# Editing a nanobody against a ribbon-helix-helix protein

The target is a ribbon-helix-helix domain-containing protein from Aurantimonadaceae.

Target sequence: MTVKRSLAIRGHRTSITLEDPFWERLTVVADEAGRSTADYVAFIDETRDPETNLSSAIRVHLLKDALARIERAKDQT

Starting nanobody, numbered sequentially along the chain: QVQLQESGGGLVQAGGSLTLSCAVSGLSKPPPAMGWFRQAPGKEREFVAAINMLDGRTYYTDSVKGRFTISRDNAKNTVFLQMNSLKPEDTAVYYCAAGKKDVYGRITRESDYDYWGQGTQVTVSS

In silico complex, binder last:
Amino acid sequence: MTVKRSLAIRGHRTSITLEDPFWERLTVVADEAGRSTADYVAFIDETRDPETNLSSAIRVHLLKDALARIERAKDQT
Amino acid sequence: QVQLQESGGGLVQAGGSLTLSCAVSGLSKPPPAMGWFRQAPGKEREFVAAINMLDGRTYYTDSVKGRFTISRDNAKNTVFLQMNSLKPEDTAVYYCAAGKKDVYGRITRESDYDYWGQGTQVTVSS
């Protein structure tokens, strides 16, 4: 189930549509980064492929971040 | 044009401290990663420290762990390298680097960075 959410990004209201698990993960990783959810999303929005909509870019980012964390855990001693 | 401005280098006695800073201008997007490399006379340039500019995760070469701290200013494209307990072996030209196409993967190699500063000399006397 996707939920539409409104965020203030660089002075504009932007809507994103995410399933609850993605939204919950987004808020966790933003908090771990010391950023508001809106600021974290703004970074993703600024760096995304222009052809990719923002909600999709967020989902892809969360997947790639999770995979990168797994790889870092394998390399820690 | 993209410019990296390093500052804070100089001469210090062993056991002393210095803080390097580097600001990036001319980028239309925030750089995903920034870091510090160094080159001692007669040696290849080597990785010192790096920071993921999105999440703040840091990386250090083993010889500086516990002595050097990299940090960032969230509001600016600026990084700092706090260097404590300096040793003569730390004497080098220190280069700031910025770039990478995304925030994933490794950020500890020279090939990970698109933009480089001119370098600042750090000299540690015994």

All structures and shifts in binding here are computed predictions, and none has been checked by experiment.

## K29->R and I107->F

The binder's K29, in CDR1, grazes target E46, while I107 in CDR3 has no lasting contact. By the model, this design is more likely to bind, and it becomes the baseline.

R29 hydrogen-bonds to the backbone of target T47 and R48, perhaps helped by arginine's reach. F107 makes no steady contact, but binder R106 gains a salt bridge to target D75. Either edit could be responsible.

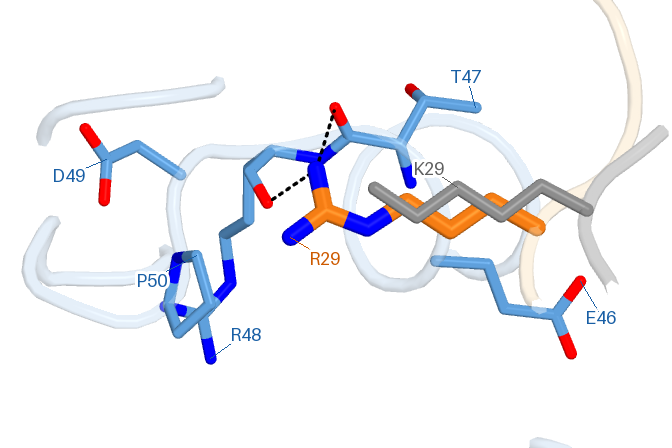
K29->R beside target E46, T47 and R48, with the old side chain gray, the new one orange and target residues blue. Each close-up shows one of several predicted models, with close polar atoms joined by dashes; some don't hold up in repeat predictions, and the text doesn't count them.

## R29->M, D55->I and Y104->W

R29 holds its new backbone bonds. In CDR2, D55 rests on target A33, near the like-charged D65. In CDR3, Y104 hydrogen-bonds to target H61 and packs against H61, K64 and D65.

The design is much less likely to bind, and the model cannot place it reliably. Losing the hydrogen-bonding groups of both R29 and Y104 may contribute.

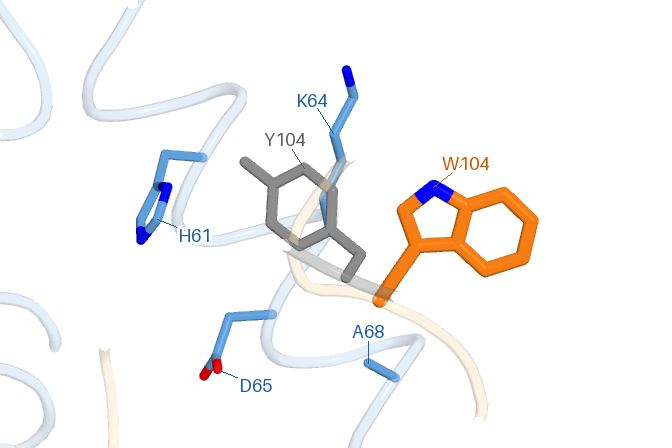
Y104->W with target H61, K64, D65 and A68.

## R57->S and D102->E

Binder R57 lies against target R72, its positive charge close to both R69 and R72. D102 has no regular partner.

Predicted binding becomes far less likely, with no dependable pose. Removing a charge repulsion ought to help, so the contacts do not explain this.

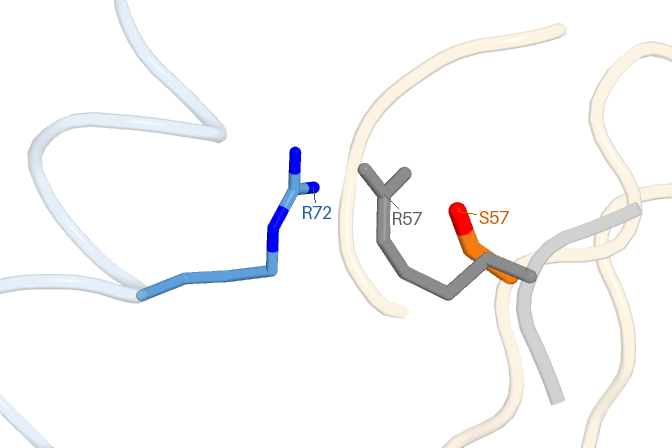
R57->S next to target R72.

## L54->Y and Y104->V

Binder L54 packs against target R35, Y40 and F43, and its backbone bonds to R35. Y104 sits on target H61, K64 and D65.

The model finds this pair much less likely to bind and settles on no pose. Tyrosine may crowd the leucine's site, while valine offers little of Y104's broad surface.

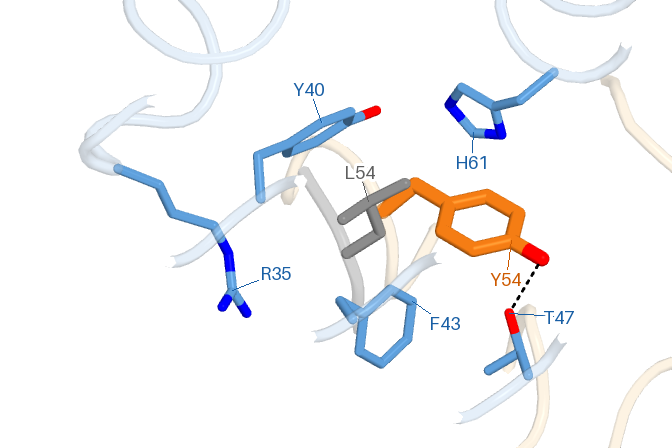
L54->Y among target R35, Y40, F43 and H61.

## P31->K, L54->M and R106->Y

Binder P31 brushes target F43, L54 occupies the R35, Y40 and F43 patch, and R106 pairs with target D75.

Binding is far less likely by the model, and the placement is uncertain. Tyrosine cannot form the salt bridge, though the other edits could matter as much.

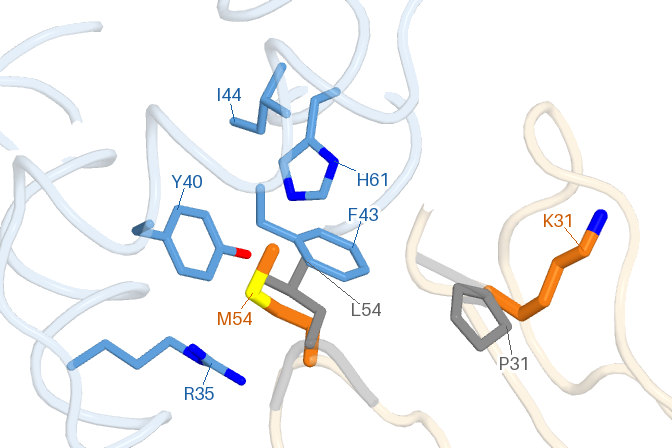
L54->M and P31->K with target R35, Y40, F43 and I44.

## R29->I, P30->D and R57->E

R29 bonds to the target backbone, P30 packs against target F43, E46 and T47, and R57 faces target R72. The result is less likely to bind, by the model, so the baseline stays.

Binder E57 forms a salt bridge with target R72, and Y59 adds a hydrogen bond to it. However, I29 only packs against target E46, D30 hardly reaches F43, and Y104 leaves D65. The losses in CDR1 plausibly outweigh the better charge match.

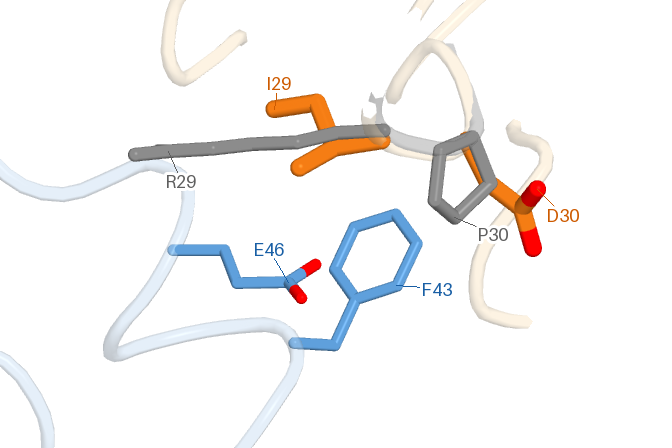
R29->I and P30->D near target F43 and E46, with the old binder laid onto the new pose.

## D55->G, Y59->I and V103->Y

D55 touches target A33, Y59 skims target R72, and V103 packs against target F43.

The modelled chance of binding drops sharply, and no convincing pose emerges. Glycine might loosen CDR2, or tyrosine might be too bulky beside F43.

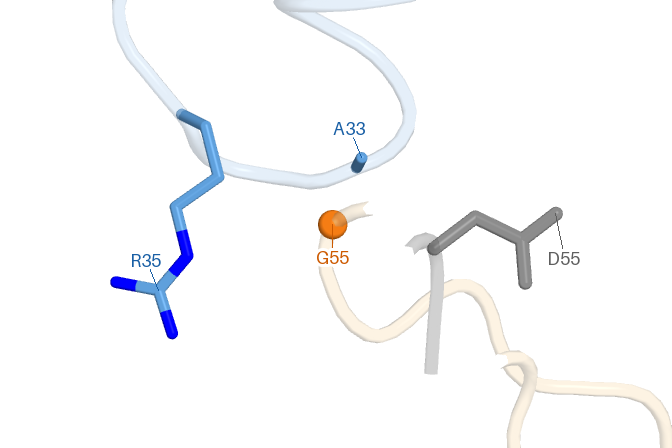
D55->G beside target A33 and R35.

## R29->L, P30->L, Y104->D and R106->N

Binder R29 and P30 contact the target between F43 and R48. Y104 engages target H61, K64 and D65, and R106 reaches D75.

This design is predicted to be much less likely to bind, with no reliable placement. It disturbs two loops at once and could put a negative charge near target D65.

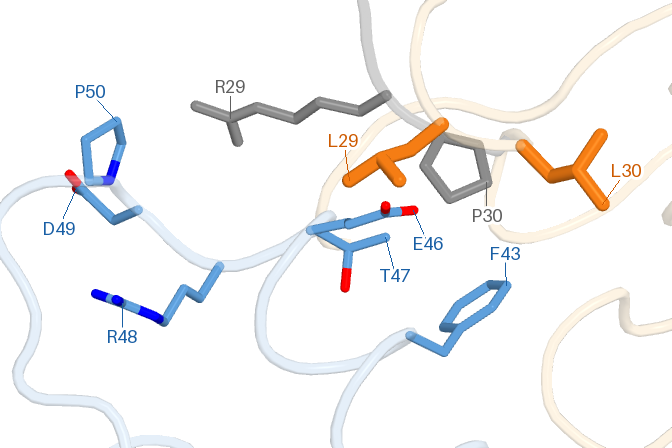
R29->L and P30->L near target F43, E46, T47 and R48, with the variant laid onto the baseline pose.

## R29->N, D55->M, Y104->W and R106->Y

R29, Y104 and R106 make polar links to the target's backbone, H61 and D75 respectively, while D55 rests on target A33.

The model rates binding far less likely and leaves the pose unresolved. All three links are at risk, but no single edit can be blamed.

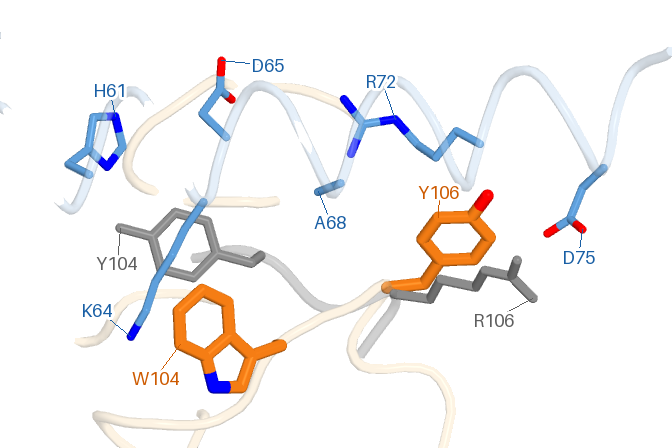
Y104->W and R106->Y near target H61, K64, D65 and D75, with the variant laid onto the baseline pose.

## D55->T, R57->S, D102->E and T108->G

D55 and R57 each sit near a like charge, target D65 and R72 respectively. D102 and T108 make no steady contact. Together the edits make the binder more likely to bind, by the model, and all four join the baseline.

T55 lightly touches target A33, Y40, H61 and D65, and E102 grazes H61. S57 and Y59 hydrogen-bond to target R72. Framework N74 bonds to the backbone of target G34 and packs against R35, while R106 loses its salt bridge.

R57->S and D102->E fared poorly as a pair, so D55->T, T108->G or both make the difference. Easing both repulsions with small polar residues may let CDR2 settle.

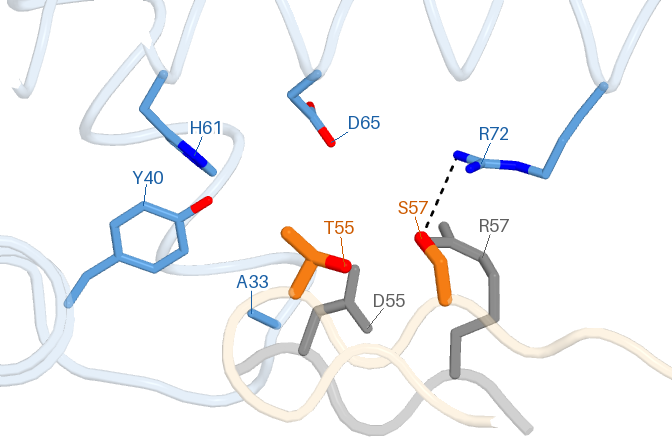
D55->T and R57->S with target A33, Y40, H61, D65 and R72.

## S57->R, Y59->L and Y104->K

S57 and Y59 both bond to target R72, and Y104 still bonds to target H61.

Binding looks much less likely to the model, which finds no trustworthy pose. Arginine probably restores the repulsion with target R72, and the other edits remove two aromatic contacts.

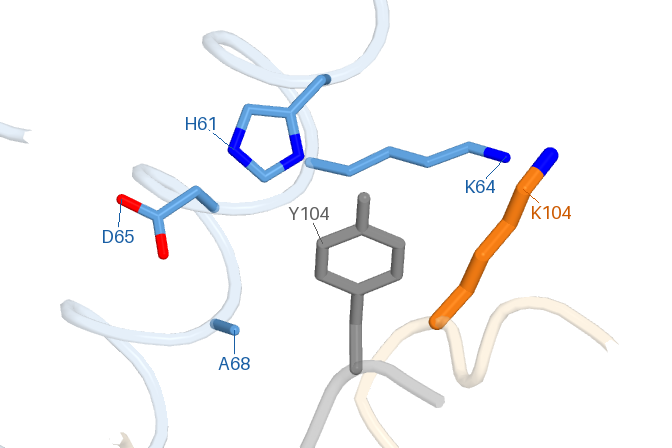
Y104->K near target H61, K64, D65 and A68, with the variant laid onto the baseline pose.

## K100->T, K101->E and Y113->F

None of these CDR3 residues has a lasting target contact. The design is more likely to bind, by the model, and takes over as the baseline.

The new residues make no steady contacts either, and S57 loses its bond to target R72. Contacts leave the gain unexplained, although loop shape or reduced positive charge could play a part.

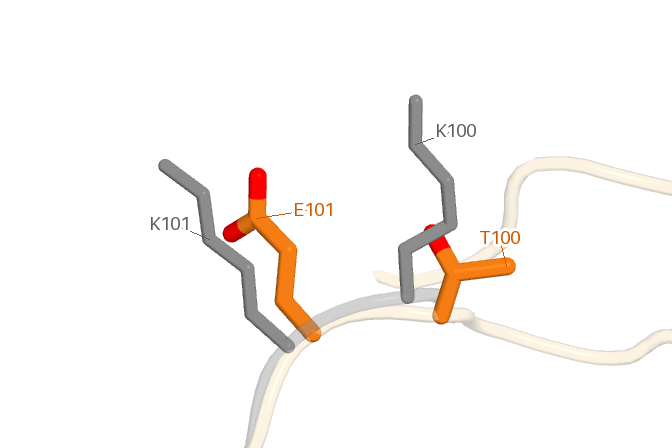
K100->T and K101->E, with no target residue close enough to draw.

## T58->K and G105->R

The backbone of binder T58 bonds to target R72, and G105 just reaches target A68. By the model, the pair is far less likely to bind.

K58 has no steady contact, and R105 only brushes target E71. Binder L54 and E102 gain contacts with target H61, and R29 bonds to the backbone of R48. But M53 leaves target F43, and the binder's framework R72 and N74 lose bonds to the backbone of target A33 and G34. The two long, positive side chains may shift the whole binder.

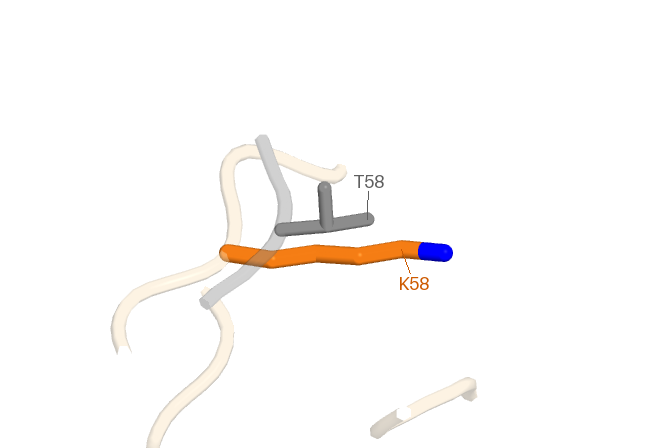
T58->K, with no target residue within drawing range.

## P30->Q, L54->V and Y59->T

P30 covers target F43, E46 and T47. L54 packs against target R35, Y40, F43 and I44, while Y59 has only a glancing contact with target R72.

The prediction is that binding is much less likely, with no clear pose. Shorter valine and polar glutamine may both weaken the packing around F43.

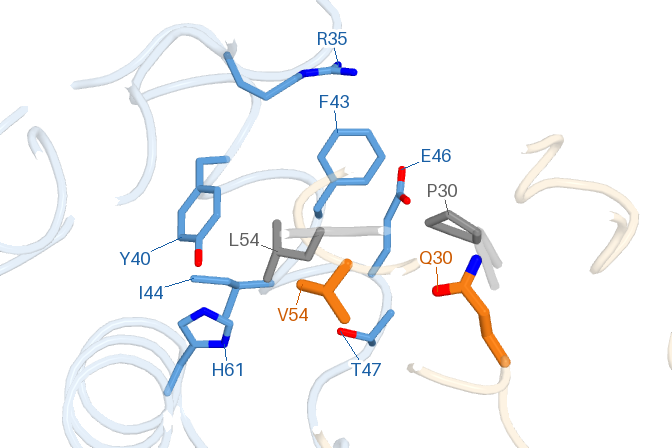
L54->V and P30->Q with target R35, Y40, F43, I44, E46 and T47.

## M53->R, L54->I, T55->G and E102->D

Binder M53 and L54 both touch target F43 and bond to R35 through their backbones. T55 makes light contacts around target Y40 and H61, and E102 skims target T47 and R48.

The model cannot dock this design with confidence and rates it far less likely to bind. Rewriting three consecutive residues may distort the backbone that holds target R35.

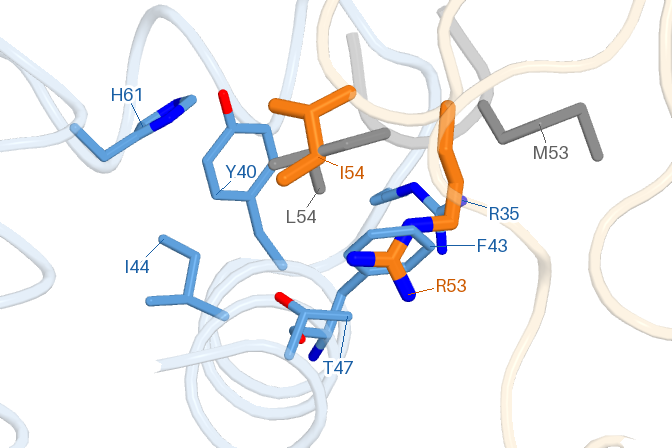
L54->I and M53->R near target R35, Y40, F43 and I44, with the variant laid onto the baseline pose.

## P30->D and L54->M

Binder P30 and L54 share target F43, with P30 also on E46 and T47, and L54 on R35, Y40 and I44.

The predicted likelihood of binding falls steeply, and the pose is uncertain. Aspartate could be repelled by target E46, and flexible methionine may fit less snugly than leucine.

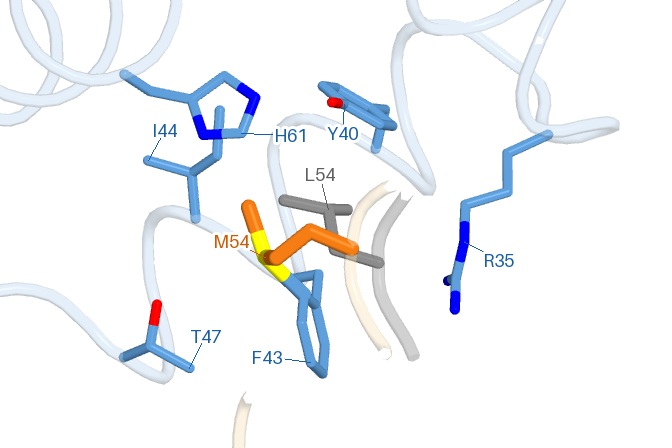
L54->M among target R35, Y40, F43 and I44.

## P32->K and T55->V

P32 brushes target F43 and T47, while T55 lightly touches target A33, Y40, H61 and D65.

By the model, the design is much less likely to bind and has no settled position. Lysine may be unwelcome beside F43, or threonine's hydroxyl may matter, since valine is nearly the same shape.

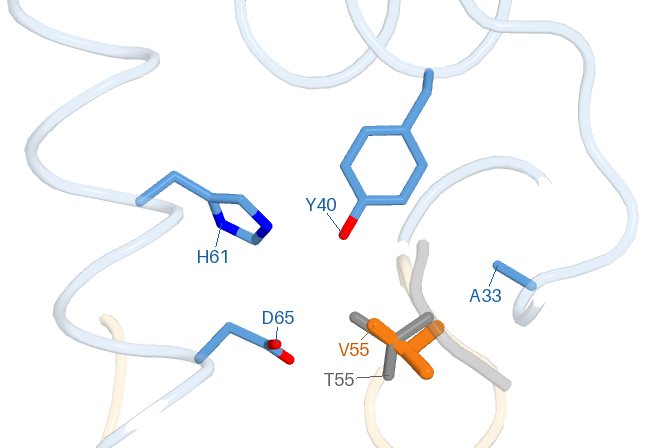
T55->V with target A33, Y40, H61 and D65.

## R29->K, P32->I and A33->E

R29 now packs against target E46, P32 grazes target F43 and T47, and the binder's A33 has no steady contact. The model finds this design more likely to bind, and it becomes the baseline.

I32 packs against target F43, K29 rests on T47, and E33 makes no lasting contact. L54 and E102 engage target H61, and N74 bonds to R35. Meanwhile, M53 leaves F43, and N74 and Y104 lose their bonds to target G34 and H61 respectively. Hydrophobic isoleucine on an aromatic ring is a plausible gain, though it is not tested alone.

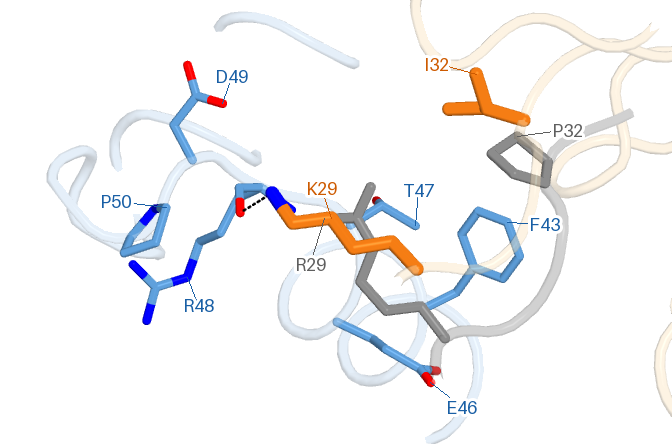
R29->K and P32->I beside target F43, E46, T47 and R48.

## What this target wants

That last design is the best overall. By the model, it is far more likely to bind than the start, and its interface is confidently predicted.

Final sequence: QVQLQESGGGLVQAGGSLTLSCAVSGLSKPPIEMGWFRQAPGKEREFVAAINMLTGSTYYTDSVKGRFTISRDNAKNTVFLQMNSLKPEDTAVYYCAAGTEEVYGRFGRESDFDYWGQGTQVTVSS

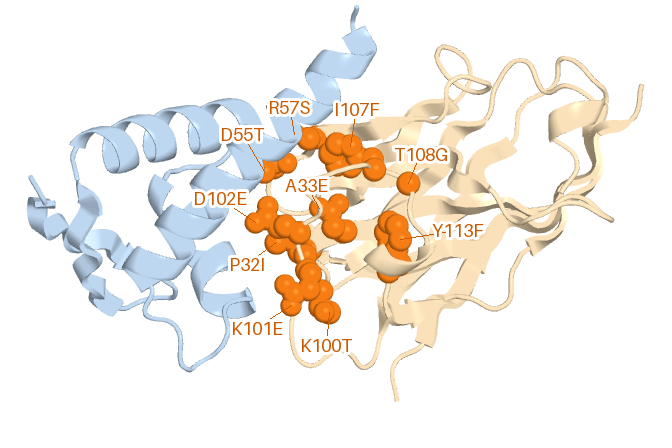
The final complex, with the target pale blue, the binder pale orange and side chains that differ from the start as orange spheres.

The predictions favor nonpolar packing around target F43, supplied by binder P30, I32 and L54. L54 also reaches target R35, Y40, I44 and H61. Target R35 takes hydrogen bonds from the backbones of M53 and L54 and from N74, while the backbone of T58 holds target R72.

In CDR3, the favored arrangement has E102 on target H61 and K64, with aromatic Y104 and F107 along the helix from K64 to E71. Small polar residues at binder positions 55 and 57 do well in combination with E102 and G108.

The predictions argue against replacing P30, L54 or Y104: every design that does so loses ground, though always with other edits present. They also disfavor adding positive residues at binder positions 57, 58 and 105, again in combined edits. An extra salt bridge is no guarantee of a predicted gain, especially when packing around target F43 is lost.